Designing a nanobody against a Pseudomonas aeruginosa response regulator

Target sequence: TTANIWIPAVPRTPESARTGNGATPQAPSESERVRLSCRVLVVDDDPLVLNNTAAMLEDLGCSVLKADSGSLALEILTATPELDILLTDQAMPRMNGSQLVERVMAQGRPLKMALATGFAEKIEGAAAQLPKLAKPFGQEELYLFLTGTLQAG

Starting nanobody, numbered sequentially rather than by an antibody scheme: QVQLQESGGGLVQAGGSLRLSCAASGSISSILFMGWYRQAPGKEREFVAGISIDGTTYYADSVKGRFTISRDNAKNTVYLQMNSLKPEDTAVYYCAVWAVLPSGGRLKFPPNRAYWGQGTQVTVSS

This is the structural model for those sequences.
Amino acid sequence: TTANIWIPAVPRTPESARTGNGATPQAPSESERVRLSCRVLVVDDDPLVLNNTAAMLEDLGCSVLKADSGSLALEILTATPELDILLTDQAMPRMNGSQLVERVMAQGRPLKMALATGFAEKIEGAAAQLPKLAKPFGQEELYLFLTGTLQAG
Amino acid sequence: QVQLQESGGGLVQAGGSLRLSCAASGSISSILFMGWYRQAPGKEREFVAGISIDGTTYYADSVKGRFTISRDNAKNTVYLQMNSLKPEDTAVYYCAVWAVLPSGGRLKFPPNRAYWGQGTQVTVSS
């Protein structure tokens, strides 16, 4: 928490986020889905939600690490430079999702971030403009969220 | 898509001051965080200072009280005022910004990530 400790810097060339297919979507069935290869850190202090979200991501093809707190998430991020996506709950005790994402932004690494938010939650600061996945969500919504990445240009 | 232009580096005597600037341009929806990092020869790049879109600032302990970060959101520019410079502040200073790219509302998960400048040399002579 003192300044020089919240390194690591990522000195290497940033990796691009995976782009989705170009087709205008109807959500594909499970048999029609493109299998994902994203490396995702999921953060949620509710163990049922955390485990269920991780299971859905794994079923979609992702490699998933789990954290039940913002503090553990930061430890995992320090140890794991190869992550592609941080998906964090907003409402968590001690360090909420907004606070977590601001600390991750200061790391400067090529990591896409999104918040999982409840219906009435207000988000301020830098996190207010991050992409948001509305809770509750199922596997279809999660798939569409992840594959709806920005088209080039 | 996002280009960063650092400026303001140079040679300065110990005890002196420099002001770094970094302007972000290109196709940008918003800049959520802007920061300065430095890398001395043979050392890893380290965080120096950062500022979020809401104005919250962050400083490495080694520069607190000597450096001040600020941003001009209208110009997408971040500044680092460096006072009381020491020889150990000698490094290449890099700007980085965390930007969200425009999607025209079509994407639920638009690209958001850090972008880096090419660096500007700061040399503090004793």
């Amino acid at each position: 928490t003192t300044a020089n400790i919240w390194i690591p810097a990522v000195p290497r060339t940033p990796e691009s986020a995976r782009t989705g297919n170009g087709a205008t979507p109807q959500a594909p069935s499970e048999s029609e889905r493109v299998r994902l290869s994203c490396r995702v850190l999921v953060v949620d202090d509710d163990p049922l939600v955390l485990n269920n979200t991780a299971a859905m991501l794994e079923d979609l093809g992702c490699s998933v690490l789990k954290a039940d707190s913002g503090s553990l998430a930061l430890e995992i991020l320090t140890a794991t430079p190869e992550l592609d996506i941080l998906l964090t709950d907003q409402a968590m005790p001690r360090m909420n999702g907004s606070q977590l994402v601001e600390r991750v932004m200061a790391q400067g690494r090529p990591l896409k971030m999104a918040l999982a938010t409840g219906f009435a939650e207000k988000i301020e600061g830098a996190a207010a403009q991050l992409p948001k996945l509305a809770k509750p969500f199922g596997q279809e919504e999660l798939y569409l969220f992840l594959t709806g990445t920005l088209q080039a240009g | 898509q996002v280009q960063l232009q650092e400026s303001g580096g140079g040679l300065v005597q110990a005890g002196g001051s420099l002001r770094l600037s970094c302007a972000a341009s290109g196709s940008i929806s918003s800049i959520l965080f802007m920061g300065w990092y430095r890398q001395a020869p043979g050392k890893e790049r380290e965080f120096v200072a950062g500022i979020s879109i809401d104005g919250t600032t962050y400083y490495a302990d080694s520069v607190k009280g000597r450096f001040t970060i600020s941003r001009d959101n209208a110009k997408n520019t971040v500044y680092l005022q460096m006072n009381s410079l020491k020889p150990e502040d000698t490094a290449v200073y890099y700007c980085a910004v965390w930007a969200v790219l425009p999607s025209g509302g079509r994407l639920k998960f638009p690209p958001n990530r850090a972008y880096w400048g090419q660096g500007t040399q700061v040399t503090v002579s004793s």

All structures and outcomes here are computed predictions, and none has been tested in the lab.

Mutant 1. K108V, in CDR3, is predicted to impair binding severely. The binder's K108 lies against the target's F145, whereas the valine version has no reliable placement on the target. A short, branched side chain may lack the reach of lysine's flexible stem. The starting sequence remains the working design.

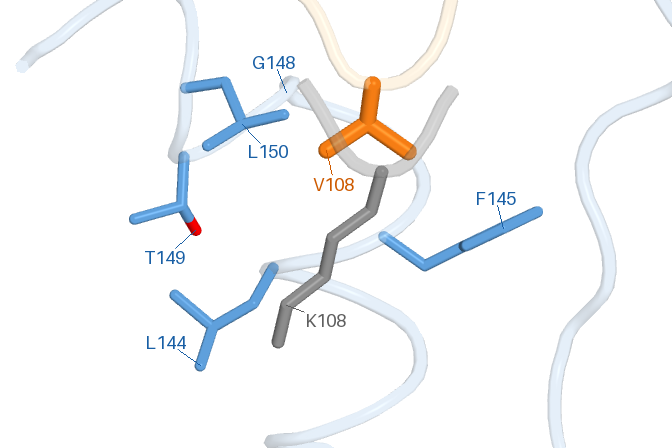
K108V near the target's F145 and T149, with the old side chain gray, the new one orange and target residues blue. These views use one predicted model apiece and draw its polar contacts as dashes; the discussion ignores those that don't recur across predictions.

Mutant 2. F33R, in CDR1, underperforms badly in silico and is dropped. The binder's F33 covers M105 and A106 on a target helix, and with arginine no convincing complex forms. This nonpolar patch probably suits an aromatic ring much better than a charged group that needs water or a partner.

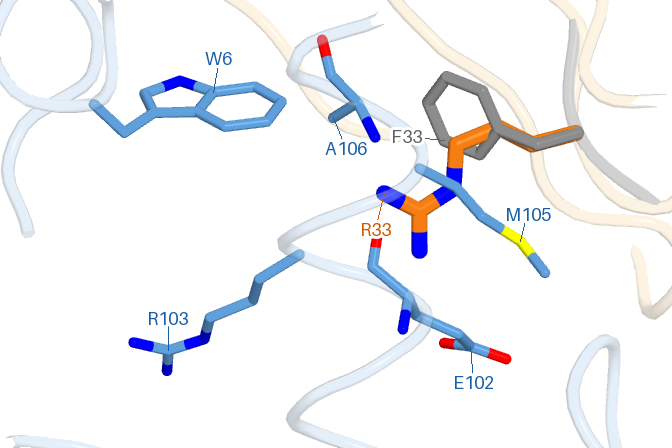
F33R, overlaid on the earlier design's pose, beside the target's E102, M105 and A106.

Mutant 3. D54S with F109Y is predicted to impair binding sharply, so neither is kept. In CDR2, D54 rests on the target's G125, while in CDR3, F109 nestles among the target's I85, K112, M113, A114, P131, F145 and L146. The mutant's binding mode is uncertain. A hydroxyl could be awkward in that largely greasy pocket, but the loss of aspartate could also be responsible.

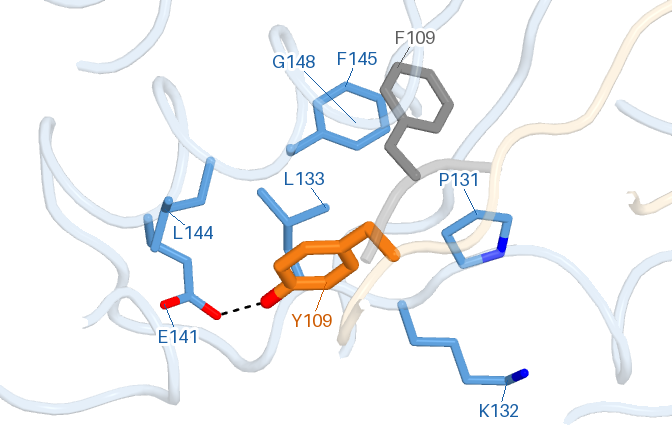
F109Y near the target's P131, L133 and F145.

Mutant 4. S30N with A114L is predicted to improve binding greatly and becomes the working design. In CDR1, S30 only grazes the target's Q129, whereas N30 packs against it and forms a hydrogen bond. In CDR3, L114 extends alanine's contact with the target's G108 to R109. Both longer side chains plausibly fill unused space, though their contributions cannot be separated.

The binder also shifts. Its I53 meets the target's G125, its Y58 packs against the target's E102, and its W98 gains a hydrogen bond to the backbone of the target's M105. In exchange, binder residues L32, K108 and F109 let go of target residues L130, F145 and I85, respectively.

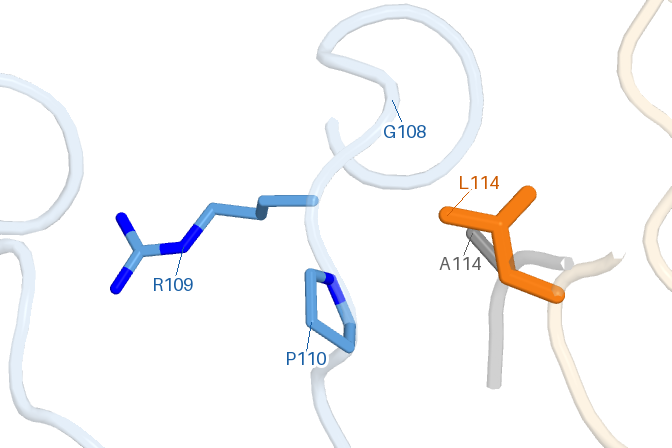
A114L beside the target's G108, R109 and P110.

Mutant 5. F109Y, now alone, outperforms the working design in silico and is carried forward. F109 touches the target's P131, K132 and F145, and tyrosine keeps P131 and F145 without adding a partner, so the contacts do not explain the gain. The contrast with mutant 3 could reflect the absence of D54S, or the shifted pose, in which this ring appears less enclosed and may have room for a hydroxyl.

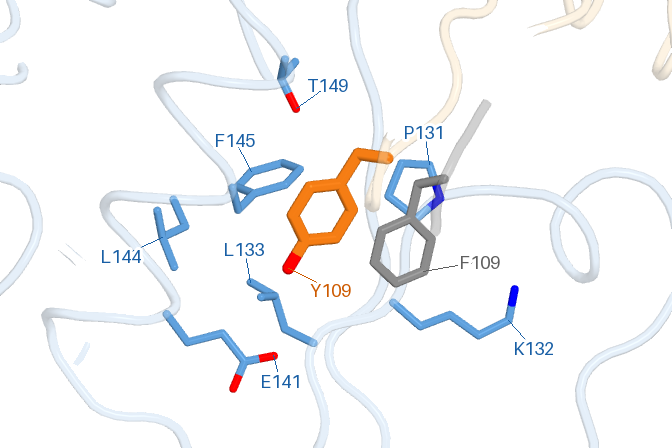
F109Y among the target's P131, K132 and F145.

Mutant 6. L32R with L114M brings a large predicted loss of binding, and both are discarded. In CDR1, L32 sits against the target's M105, A126 and Q129, while the binder's L114 lies along the target loop from G108 to P110. The mutant finds no dependable pose. Placing a charge against methionine and alanine seems the harsher change, but the more flexible M114 may contribute.

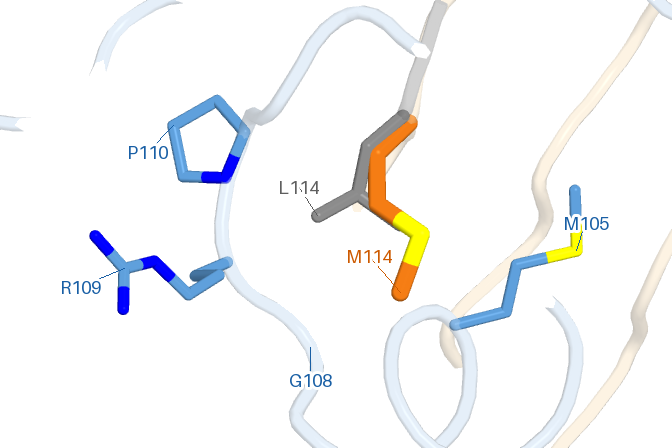
L114M, overlaid on the earlier design's pose, near the target's G108, R109 and P110.

Mutant 7. Y58H with N112Y is predicted to improve binding, giving a new working design. In CDR2, H58 retains tyrosine's hydrogen bond to the target's E102 but loses the packing. In CDR3, N112 only brushes the target's L130 and P131, whereas Y112 packs on both and hydrogen-bonds to the backbone of the target's M113. Tyrosine seems well suited to a spot that offers both nonpolar surface and a backbone partner, though this pair alone cannot assign the credit.

Elsewhere, the binder's W98 picks up the target's R109 and P110, and the binder's Y109 reaches the target's T149. The binder's N30 loses its packing on the target's Q129.

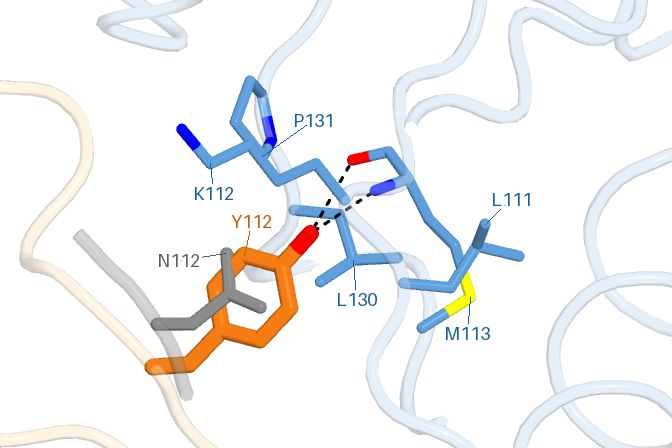
N112Y beside the target's M113, L130 and P131.

Mutant 8. W98L with V100L, both in CDR3, underperforms by a wide margin in silico and is set aside. W98 packs on the target's M105, R109, P110 and M113 and hydrogen-bonds to the M105 backbone. The binder now adopts a different pose, with L98 against the target's M105, A126 and Q129 and no such bond. V100 skims the target's Q129, while L100 has no consistent partner. Losing the well-connected tryptophan is the likelier cause, although the mutations are not separated here.

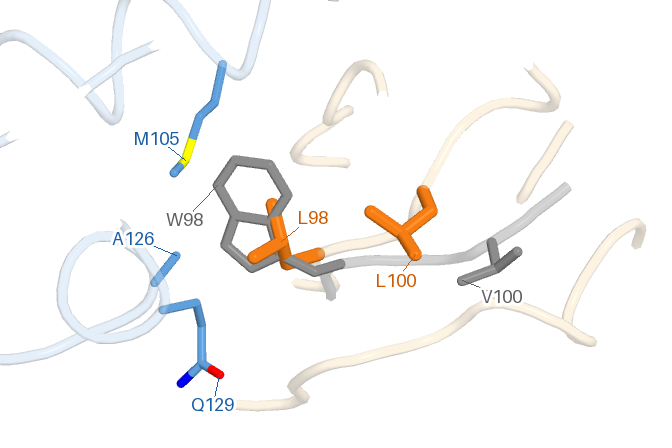
W98L and V100L, with the old binder overlaid on the new pose, near the target's M105, A126 and Q129.

Mutant 9. L32D is predicted to impair binding heavily and is not kept. Leucine's fit against the target's M105, A126 and Q129 gives way to an unresolved binding mode. Aspartate is similarly branched but charged, and taking it out of water onto this mostly nonpolar surface is probably costly.

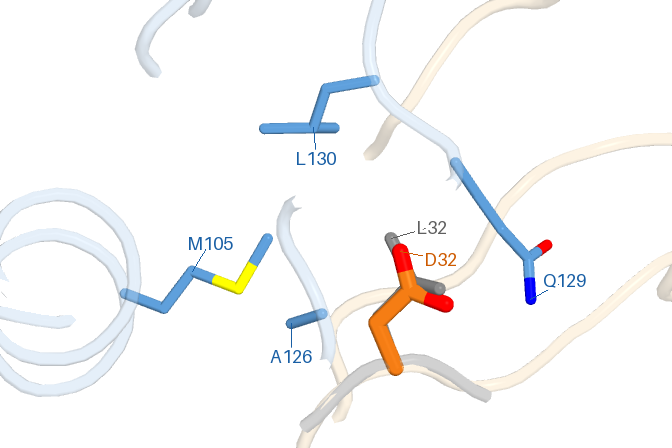
L32D, overlaid on the earlier design's pose, beside the target's M105, A126 and Q129.

Mutant 10. I53A with Y109H underperforms in silico, though less drastically, and the working design stands. In CDR2, alanine no longer holds isoleucine's contact with the target's G125. The binder's H109 keeps the target's P131 and T149 but gives up L130. Each smaller side chain covers less nonpolar surface, so either or both could account for the decline.

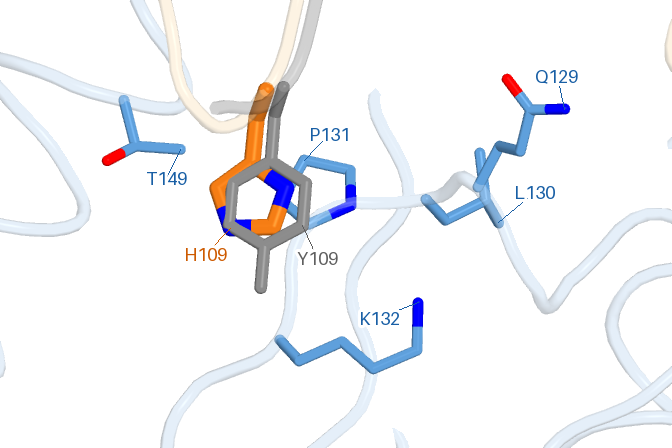
Y109H near the target's L130, P131 and T149.

Mutant 11. V100M leaves predicted binding essentially unchanged and is not adopted. Methionine packs on the target's Q129, which valine scarcely reaches. However, the binder's N30 loses its hydrogen bond to that same glutamine, and the binder's L32 loses the target's A126. The new contact seems merely to offset existing ones.

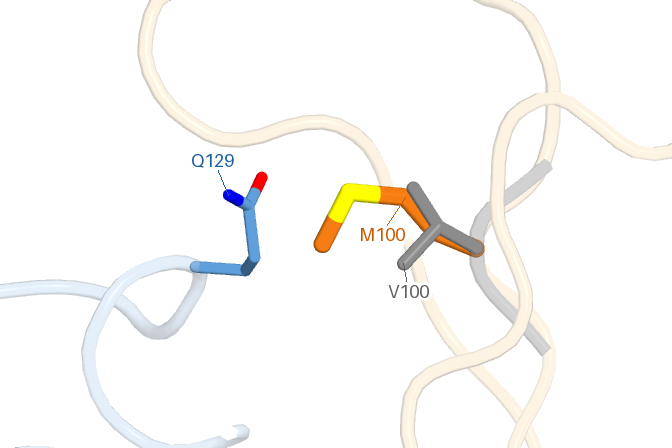
V100M beside the target's Q129.

Mutant 12. With W98I, predicted binding is greatly impaired, so tryptophan stays. No credible pose replaces the one in which W98 spans the target's M105, R109, P110 and M113. Isoleucine is hydrophobic too, but it lacks both the broad ring and the NH that can bond to the M105 backbone. This single mutation supports the reading of mutant 8.

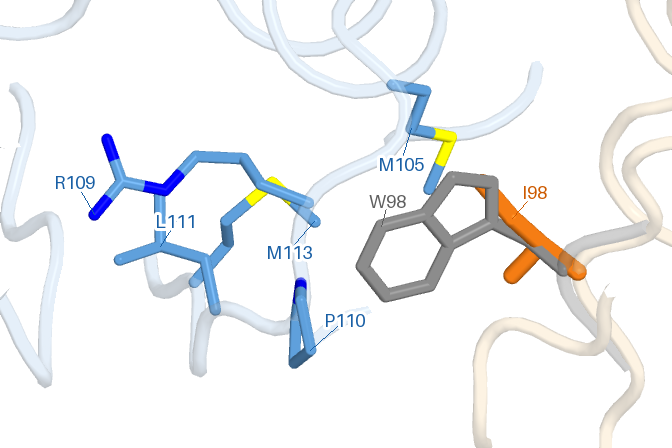
W98I, overlaid on the earlier design's pose, among the target's M105, R109, P110 and M113.

Mutant 13. V100M with L114S strongly underperforms in silico and is dropped. M100 again packs on the target's Q129, at the same cost to the binder's N30 and L32. Serine makes only glancing contact with the target's G108, R109 and P110, which leucine covers well, and the binder's I53 leaves the target's G125. Since V100M alone is neutral, L114S is the probable cause, suggesting that this loop needs a sizeable nonpolar partner.

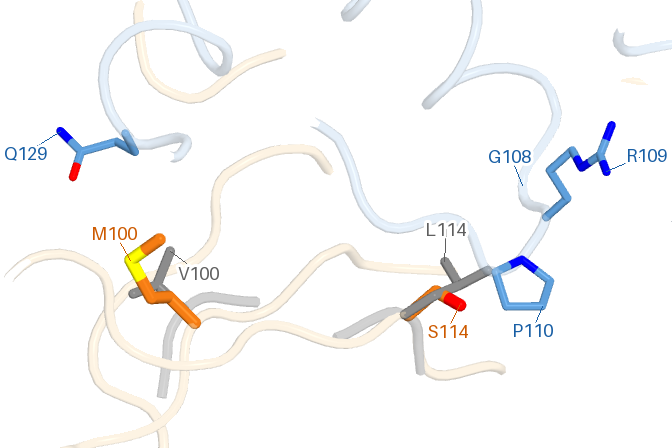
L114S and V100M with the target's G108, R109, P110 and Q129.

Mutant 14. L32H is also predicted to impair binding severely, and leucine is retained. The packing on the target's M105, A126 and Q129 is again lost to an uncertain pose. Histidine is often uncharged, so together with the aspartate and arginine mutants, this suggests a need for leucine's shape and hydrophobicity beyond simply avoiding charge.

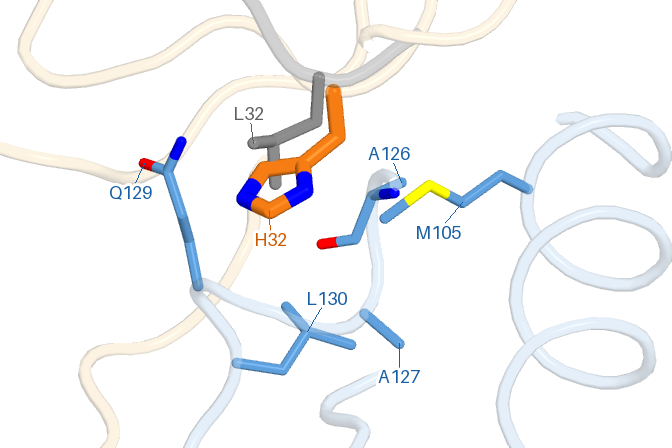
L32H, overlaid on the earlier design's pose, near the target's M105, A126 and Q129.

Mutant 15. I53V performs on a par with the working design in silico, and isoleucine stays. Both side chains rest on the target's G125. Valine apparently has enough reach for this contact, which the alanine in mutant 10 does not sustain.

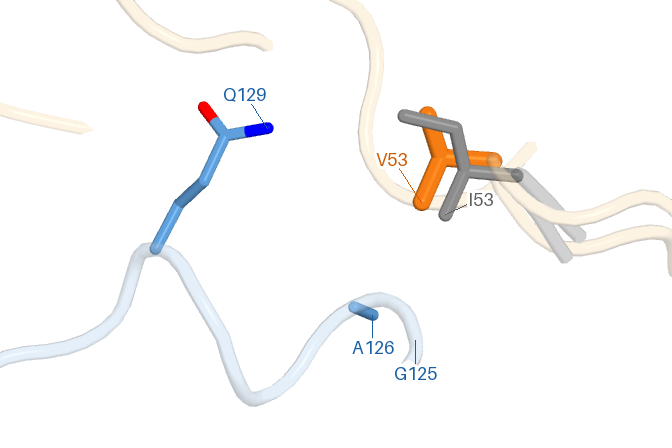
I53V near the target's G125 and A126.

Mutant 16. The reversion H58Y makes no appreciable difference to predicted binding, so histidine remains. Both residues hydrogen-bond to the target's E102, and tyrosine's extra packing there brings no evident benefit. This points to N112Y as the source of the gain in mutant 7.

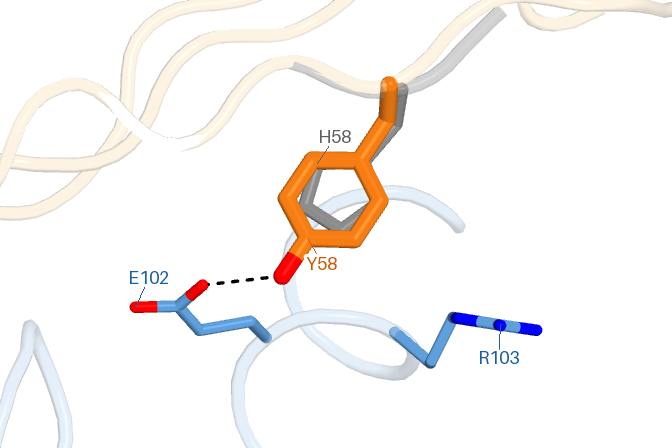
H58Y beside the target's E102 and R103.

Mutant 17. Y112R falls far behind in silico and is not carried forward. Arginine still packs on the target's L130 and P131, but its hydrogen bond goes to the backbone of the target's Q129 instead of M113. The binder's W98 also loses the target's P110. Tyrosine's rigid ring may be what positions the bond and supports the nearby tryptophan, and a positive charge near the target's K112 may be unwelcome.

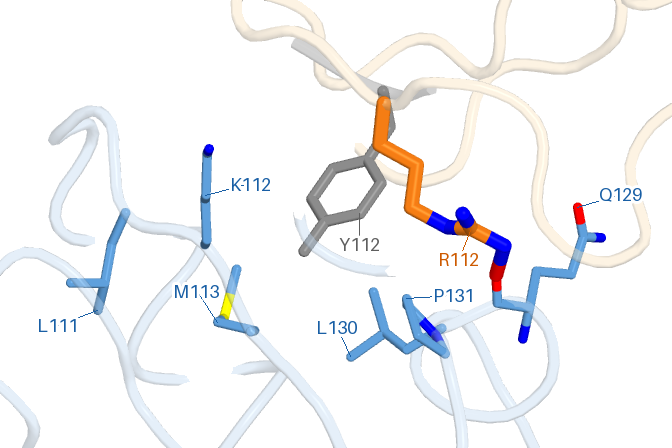
Y112R among the target's K112, M113, Q129, L130 and P131.

Mutant 18. W98F with Y109L is predicted to impair binding greatly, and neither is adopted. No trustworthy pose emerges to replace W98's hold on the target's M105, R109, P110 and M113, or Y109's on the target's L130, P131 and T149. Phenylalanine is aromatic but cannot donate tryptophan's hydrogen bond, while leucine removes the ring at binder position 109. Either loss could matter.

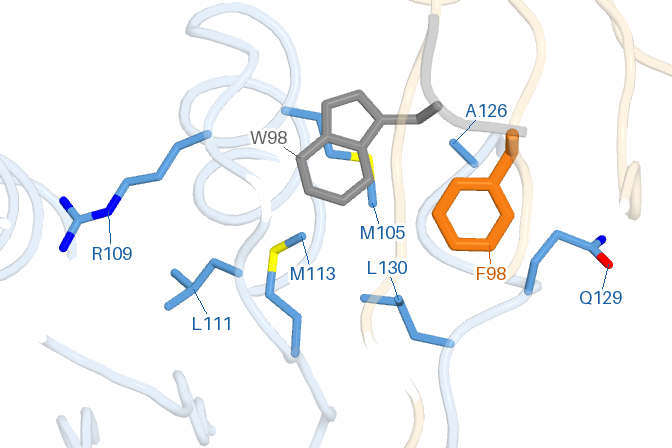
W98F near the target's M105, R109 and M113.

The best design overall is mutant 7, carrying S30N, Y58H, F109Y, N112Y and A114L. It far outperforms the starting nanobody in silico, with a confidently predicted interface.

Final sequence: QVQLQESGGGLVQAGGSLRLSCAASGSISNILFMGWYRQAPGKEREFVAGISIDGTTHYADSVKGRFTISRDNAKNTVYLQMNSLKPEDTAVYYCAVWAVLPSGGRLKYPPYRLYWGQGTQVTVSS

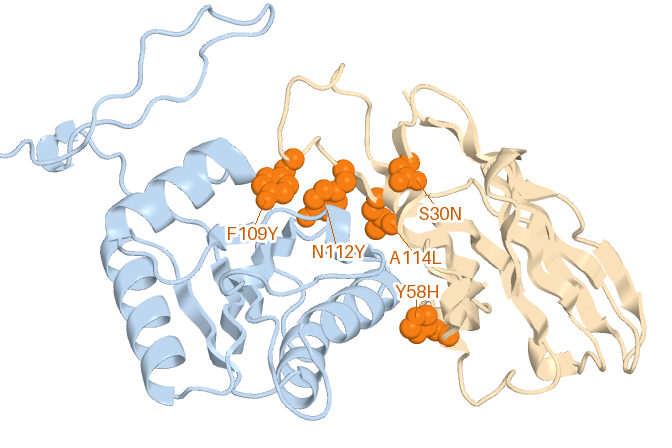
The final complex, with the target pale blue, the binder pale orange and side chains that differ from the start as orange spheres.

For this target, the predictions favor hydrophobic coverage of its M105 and A106 and the loop that follows. On the binder, that means leucine at 32, phenylalanine at 33, tryptophan at 98 and a substantial nonpolar residue such as leucine at 114. The framework residues Y37, F47 and W116 also contact this region, but are untested. Over the target's L130 and P131, tyrosines are favored at binder positions 109 and 112. Hydrogen bonds from the binder's W98 and Y112 to the backbone of the target's M105 and M113 appear to anchor the packing.

The periphery looks more tolerant. Binder position 58 accepts histidine or tyrosine opposite the target's E102, position 53 accepts isoleucine or valine, and position 100 accepts valine or methionine. The binder's N30 supplies a hydrogen bond to the target's Q129, though its separate value is unknown. The predictions argue against charged or polar residues at binder position 32, arginine at 33 or 112, smaller replacements for W98, serine at 114 and, at least in the starting pose, valine at 108.